An aspartate on one strand of the target, close to a leucine and a histidine-bearing loop, marks a site where negative charge lies beside nonpolar surface. The target is a translation elongation factor-like protein from the Terrabacteria group, and the binder is a nanobody.

Target sequence: MEVEIGKVTHYYNHINVAVLKLNENLKLGDRIHILGHTTDFTQRVASLEVEHHTVVWVKPGDDVALKVIEPVREHDIVYRVVEETPEPHLA

Starting nanobody sequence: QLQLVESGGGLVQAGGSMRLSCAASGSISNDRIGWHRQAPGKQRELVAAITGETPNYDDSVKGRFTISRDNTKNTVYLQMNSLKVEDTAVYYCARIIKRGGFIQTYWGQGTQVTVSS

None of these binders has been made or assayed, and all structures and effects on binding are predictions. In the starting model, the aspartate, target D40, forms a salt bridge with R32 of the binder's CDR1, while CDR3 pairs backbone to backbone with the target's N-terminal strand. Residues are numbered sequentially along each chain, not by an antibody scheme. Every substitution is made in the binder, and each trial is compared with the template, the best design up to that point.

The first trial, N56S/I96R, is computed to be unfavorable. In CDR2, serine keeps the asparagine's packing and hydrogen bond with target H37. In CDR3, arginine preserves the isoleucine's contact with target L35, reaches target H33 and forms a salt bridge with D40. Binder H36 also gains a hydrogen bond to that aspartate, while binder T105 loses one to target E2. These mostly added contacts do not explain the decline.

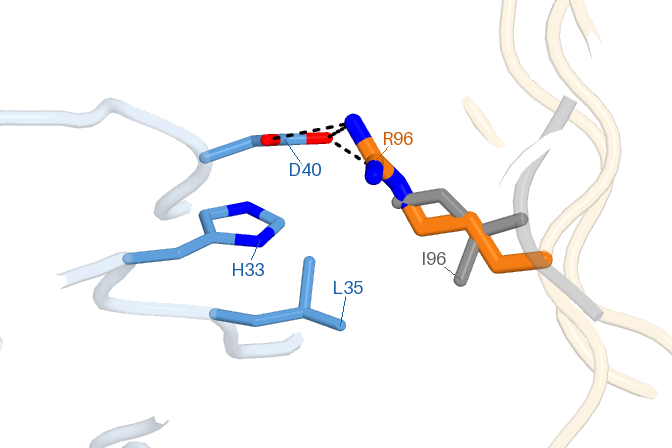
I96R is shown near target H33, L35 and D40, with the old side chain in gray, the new one in orange and target residues in blue. In every panel, a dashed line is a polar contact in that particular model; the text counts only contacts that most of the models share.

Predicted affinity is lower with I103L. This CDR3 isoleucine makes a backbone hydrogen bond with target E2 and rests against target E2 and Y79, whereas the leucine variant cannot be placed reliably. Since the two side chains are nonpolar isomers, shape probably matters, as may isoleucine's preference for an extended backbone.

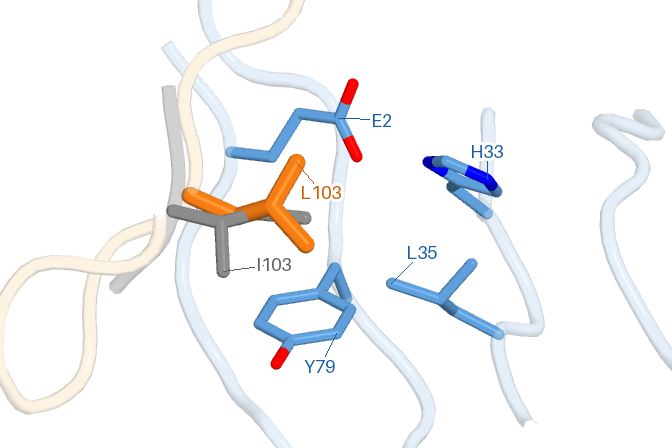
I103L is shown with target E2, H33, L35 and Y79.

F102L/I103M is expected to hurt binding. The template's F102 lies against target M1 and V3, extending the nonpolar contact made by its neighbor I103. With the ring removed and a flexible methionine alongside, the binding geometry becomes uncertain, and either substitution could be responsible.

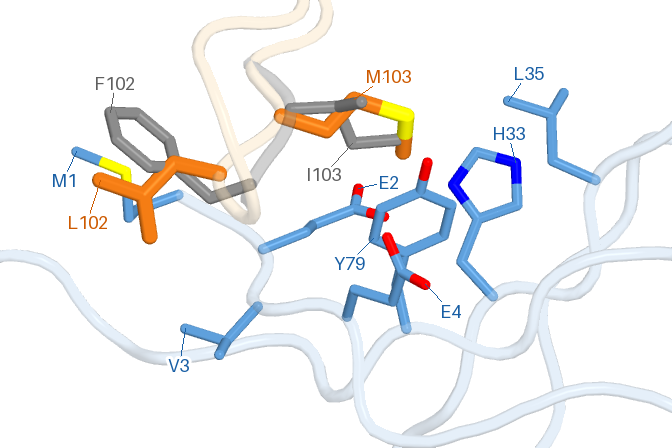
F102L and I103M appear beside target M1 to E4, H33, L35 and Y79.

R32S is predicted to impair binding severely. Besides pairing with target D40, the arginine lies across target L35 and donates hydrogen bonds to the backbone of target G36 and H37. The variant has no dependable pose, plausibly because serine lacks both the reach and the charge to engage strand and loop together.

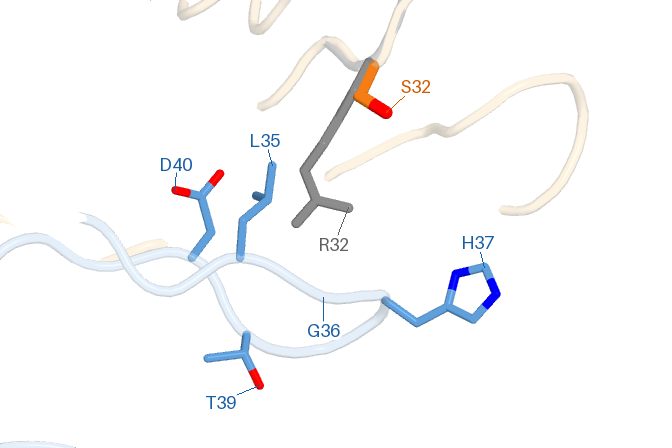
R32S, overlaid on the template's pose, is shown with target L35, G36, H37, T39 and D40.

With R32Q/G101S, predicted affinity is much lower. Glutamine can donate hydrogen bonds but cannot replace the salt bridge to target D40. Serine adds a side chain to CDR3 where glycine bonds to the backbone of target E4. The complex is too uncertain to show what either new residue touches.

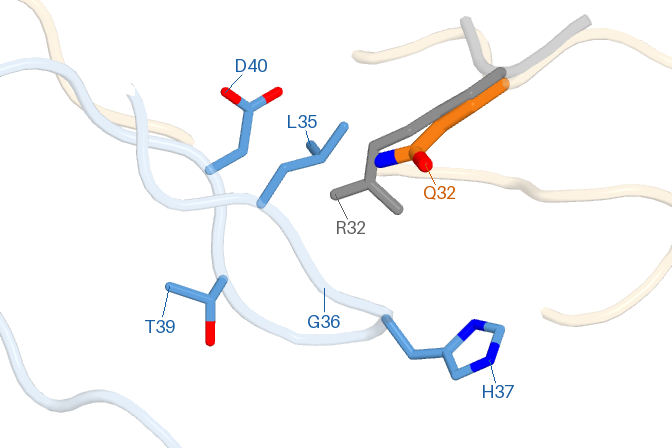
R32Q is shown among target L35, G36, H37, T39 and D40.

R32N/G101K is computed to be strongly unfavorable. Neither the CDR1 contacts around target D40 nor the backbone bond to target E4 can be traced with confidence. The short, neutral asparagine is the likelier cause, given the result for R32S, although this trial cannot separate it from the lysine.

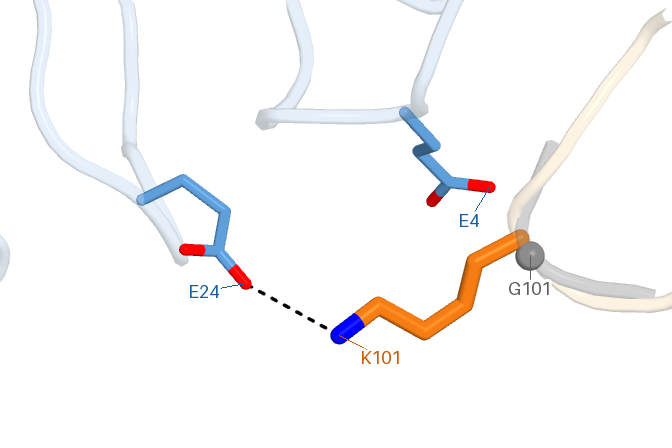
G101K is shown with target E4 and E24.

The pair R32Y/G101R is expected to hurt considerably. Tyrosine offers bulk but no positive charge for target D40, and the variant finds no convincing placement. An arginine at the position facing target E4 apparently cannot make up for the one removed from CDR1.

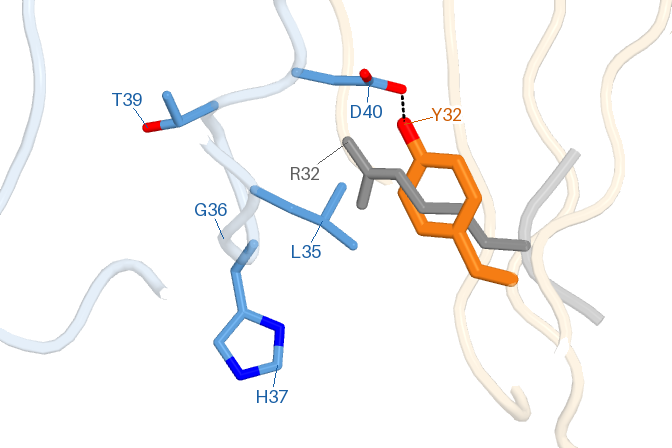
R32Y appears with target L35, G36, H37, T39 and D40.

G101K alone is predicted to improve binding, and it enters the template. Lysine keeps the glycine's backbone hydrogen bond with target E4, and the binder's framework residue H36 gains one to target D40. No salt bridge to the lysine appears, so the benefit may reflect general attraction to an acidic surface or a less flexible loop. The result also points to R32N as the cause of the loss in R32N/G101K.

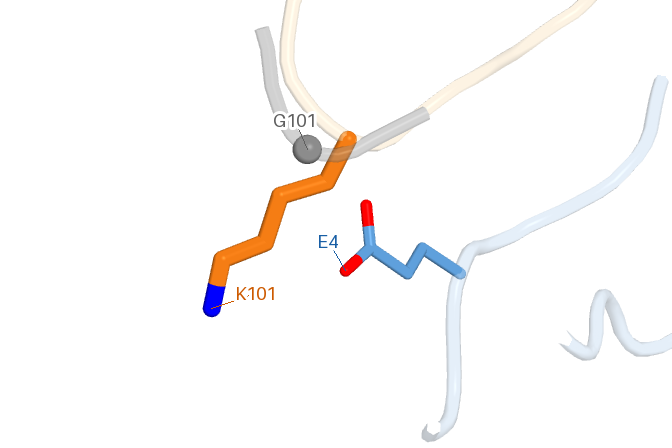
G101K is shown beside target E4.

Predicted affinity is far lower for R32K/I103V. Both substitutions are conservative, yet the template's contacts with target L35, G36 and D40, and with target E2 and Y79, give way to an unresolved interface. Lysine keeps the charge without arginine's broad hydrogen-bonding group, and valine keeps the branching but is a carbon smaller. Their separate costs are unknown.

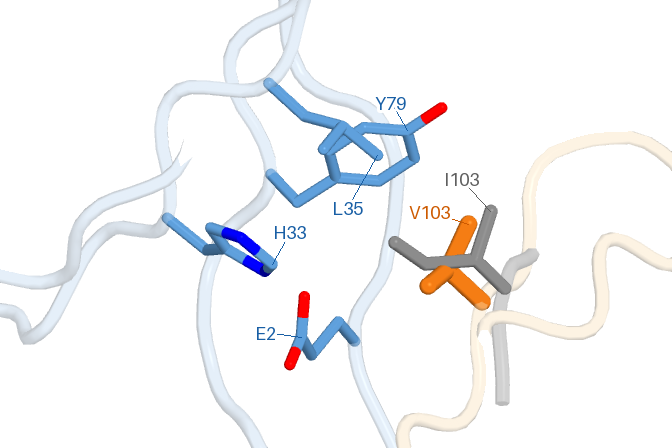
I103V is shown with target E2, H33, L35 and Y79.

I33M/T105R is computed to be favorable, and both substitutions are carried forward. Where the CDR3 threonine makes a hydrogen bond to target E2, arginine forms salt bridges with target E2 and D40. It also lies against target H33, hydrogen-bonds to that histidine and target T42, and bonds through its backbone to target T85. Binder position 33, in CDR1, makes no lasting contact before or after. A long cation between acidic groups is thus the likelier source of the gain, though an indirect effect of methionine remains possible.

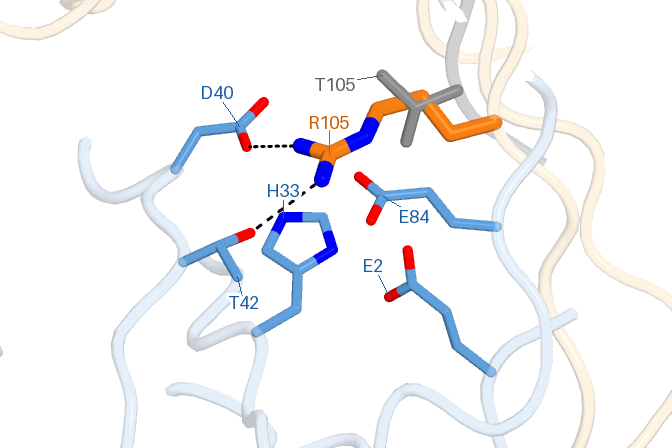
T105R is shown among target E2, H33, D40, T42 and E84.

I96M is predicted to impair binding greatly. Methionine touches target L35 as isoleucine does, and binder N56 even gains a hydrogen bond to the backbone of target H37, so the contacts leave the loss unexplained. Together with the earlier variant containing I96R, it suggests that a compact, branched side chain fits here better than a long, flexible one.

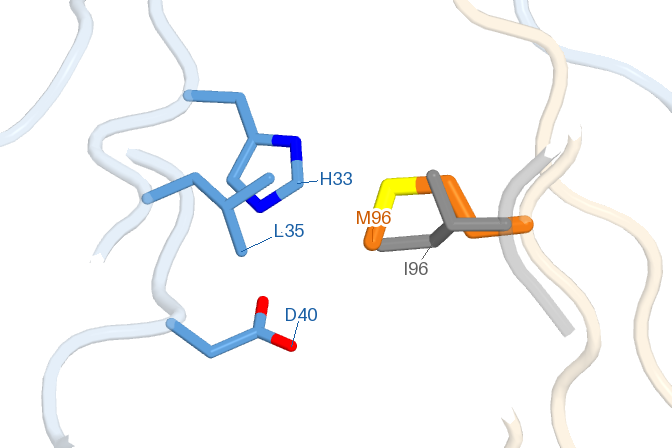
I96M appears near target H33, L35 and D40.

For R32T/I103L, the computed effect is highly unfavorable. Threonine is too short to reproduce the arginine's contacts with target L35, G36 and D40, and leucine repeats a substitution beside target E2 and Y79 that is costly by itself. No reliable pose emerges, despite the template's gains elsewhere.

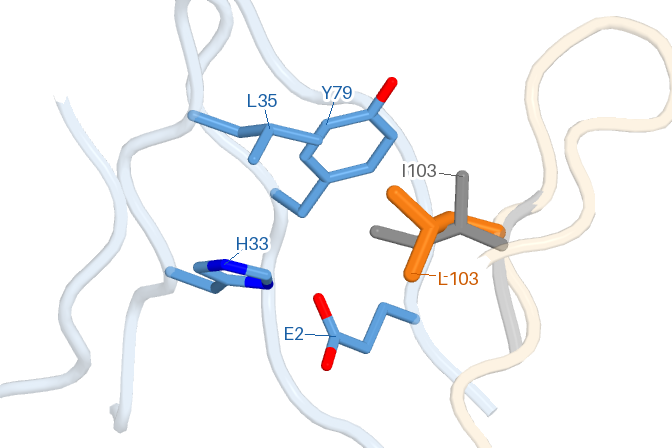
I103L is drawn beside target E2, H33, L35 and Y79.

The double reversion K101G/R105T is expected to hurt a great deal. Glycine retains the backbone bond to target E4, but threonine reduces the arginine's network to a hydrogen bond with target E2. A regained bond from binder N56 to the backbone of target H37 does not compensate. Binder M33 is still present, so it evidently cannot sustain the earlier gains alone.

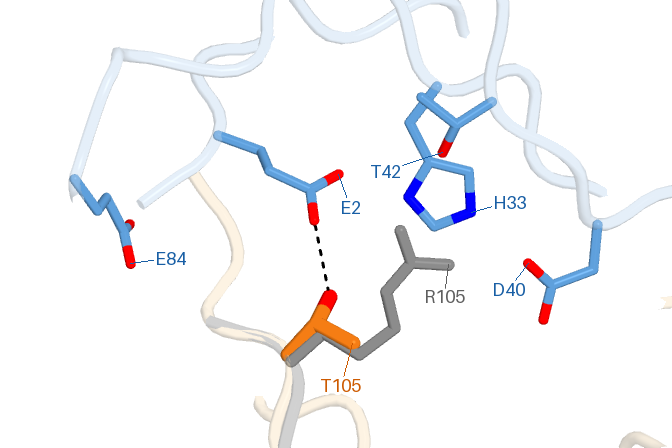
R105T is shown with target E2, H33, D40, T42 and E84.

R32S/N56Q gives much lower predicted affinity. The template's N56 rests on target H37 and T38, but the variant's placement is too doubtful to say whether the longer glutamine does likewise. Removing the arginine that pairs with target D40 is probably explanation enough, since R32S alone also brings a large loss.

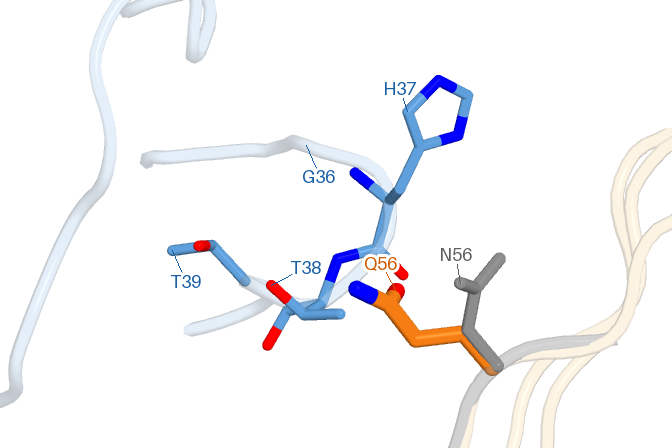
N56Q, with the variant superimposed on the template's pose, is shown beside target G36, H37, T38 and T39.

I103F is computed to be very unfavorable. An aromatic ring replaces the isoleucine lying against target E2 and Y79, and the binder no longer settles into a well-defined position. As with leucine, nonpolar character seems insufficient without the shape of isoleucine.

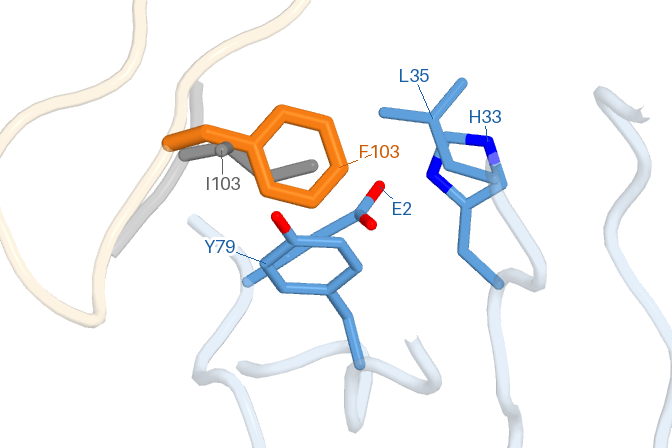
I103F appears with target E2, H33, L35 and Y79.

R99S/F102I is expected to help, and this variant becomes the template. Position 99 in CDR3 has no persistent target contact with either side chain. Isoleucine keeps the phenylalanine's contact with target M1 but gives up V3, while binder K101 now lies against target E4. A beta-branched residue may suit this strand-like stretch, or serine may alter the loop's conformation; the trial does not distinguish them.

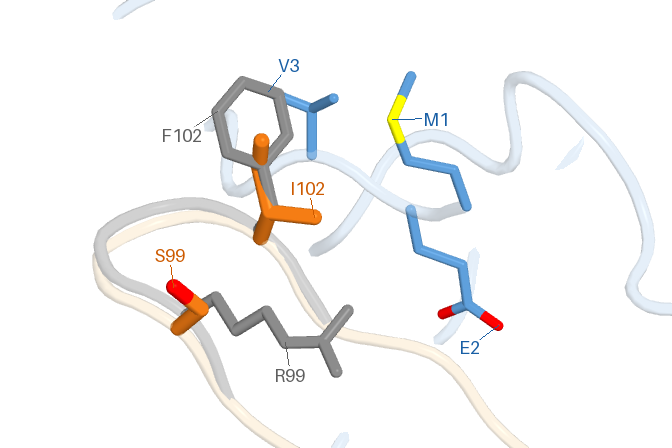
F102I and R99S are shown with target M1, E2 and V3.

N56Y leaves predicted affinity essentially unchanged, so the template keeps its asparagine. Tyrosine rests on the same target residues, H37 and T38, which suggests room for a ring beside this loop. Elsewhere, binder H36 loses its hydrogen bond to target D40, and binder R105 comes close to the like charge of target R31, possibly offsetting any benefit.

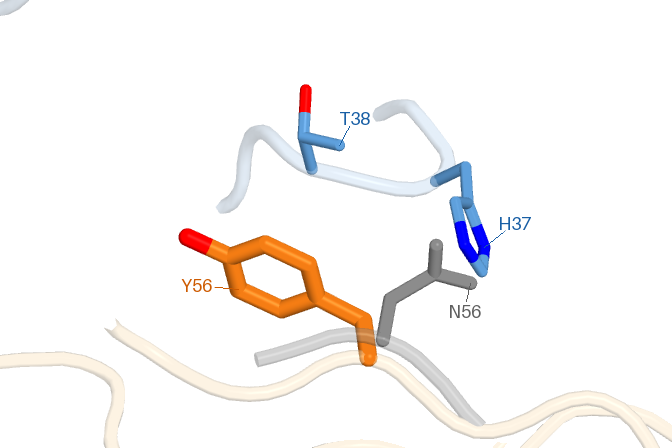
N56Y is shown beside target H37 and T38.

K101R/R105S is computed to be about neutral and is not adopted. Arginine at 101 keeps the backbone bond with target E4 but loses the lysine's packing. Serine gives up the contacts of R105 with target H33 and D40, keeps its backbone bond to target T85 and gains a hydrogen bond to target E2. The contacts do not explain why losing a salt bridge costs so little. R101 may compensate, or R105 may matter less in this template, where it no longer pairs with target E2.

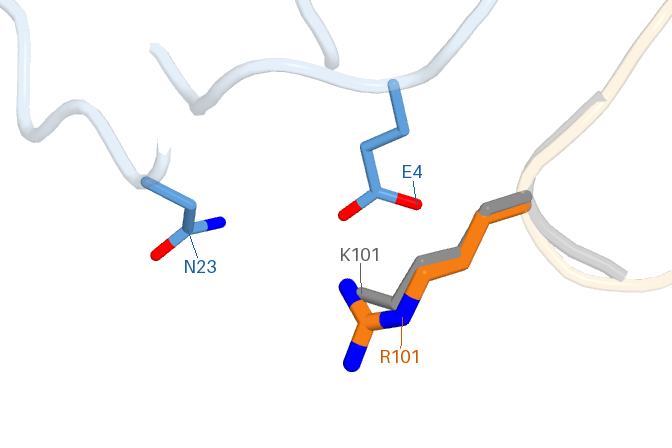
K101R is shown with target E4 and N23.

The best design overall is I33M/R99S/G101K/F102I/T105R. Its predicted binding is far better than that of the starting nanobody, and its interface is modelled with confidence.

Final nanobody sequence: QLQLVESGGGLVQAGGSMRLSCAASGSISNDRMGWHRQAPGKQRELVAAITGETPNYDDSVKGRFTISRDNTKNTVYLQMNSLKVEDTAVYYCARIIKSGKIIQRYWGQGTQVTVSS

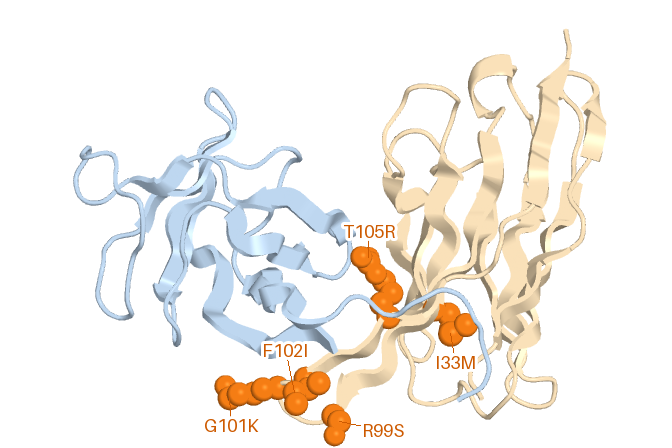
The whole final complex is shown with the target in pale blue, the binder in pale orange and side chains that differ from the start as orange spheres.

The predictions favor a binder that engages the region around target L35 and D40 while pairing its CDR3 backbone with target E2 and E4. Binder R32 and I103 appear to carry this arrangement, the arginine supplying charge, reach and hydrogen bonds, and the isoleucine fitting against target E2 and Y79. Every variant that replaces either fares worse. Isoleucine is also preferred at binder position 96, against target L35.

Around this core, the predictions favor lysine over glycine at binder position 101. They also favor arginine at 105 in company with M33, and isoleucine at 102 in company with S99, although serine serves about as well at 105 when 101 is arginine. Position 56 accepts asparagine or tyrosine. What they discourage is shortening or neutralizing R32, reshaping I103 even conservatively, and placing a long, flexible side chain at 96, even one that reaches target D40.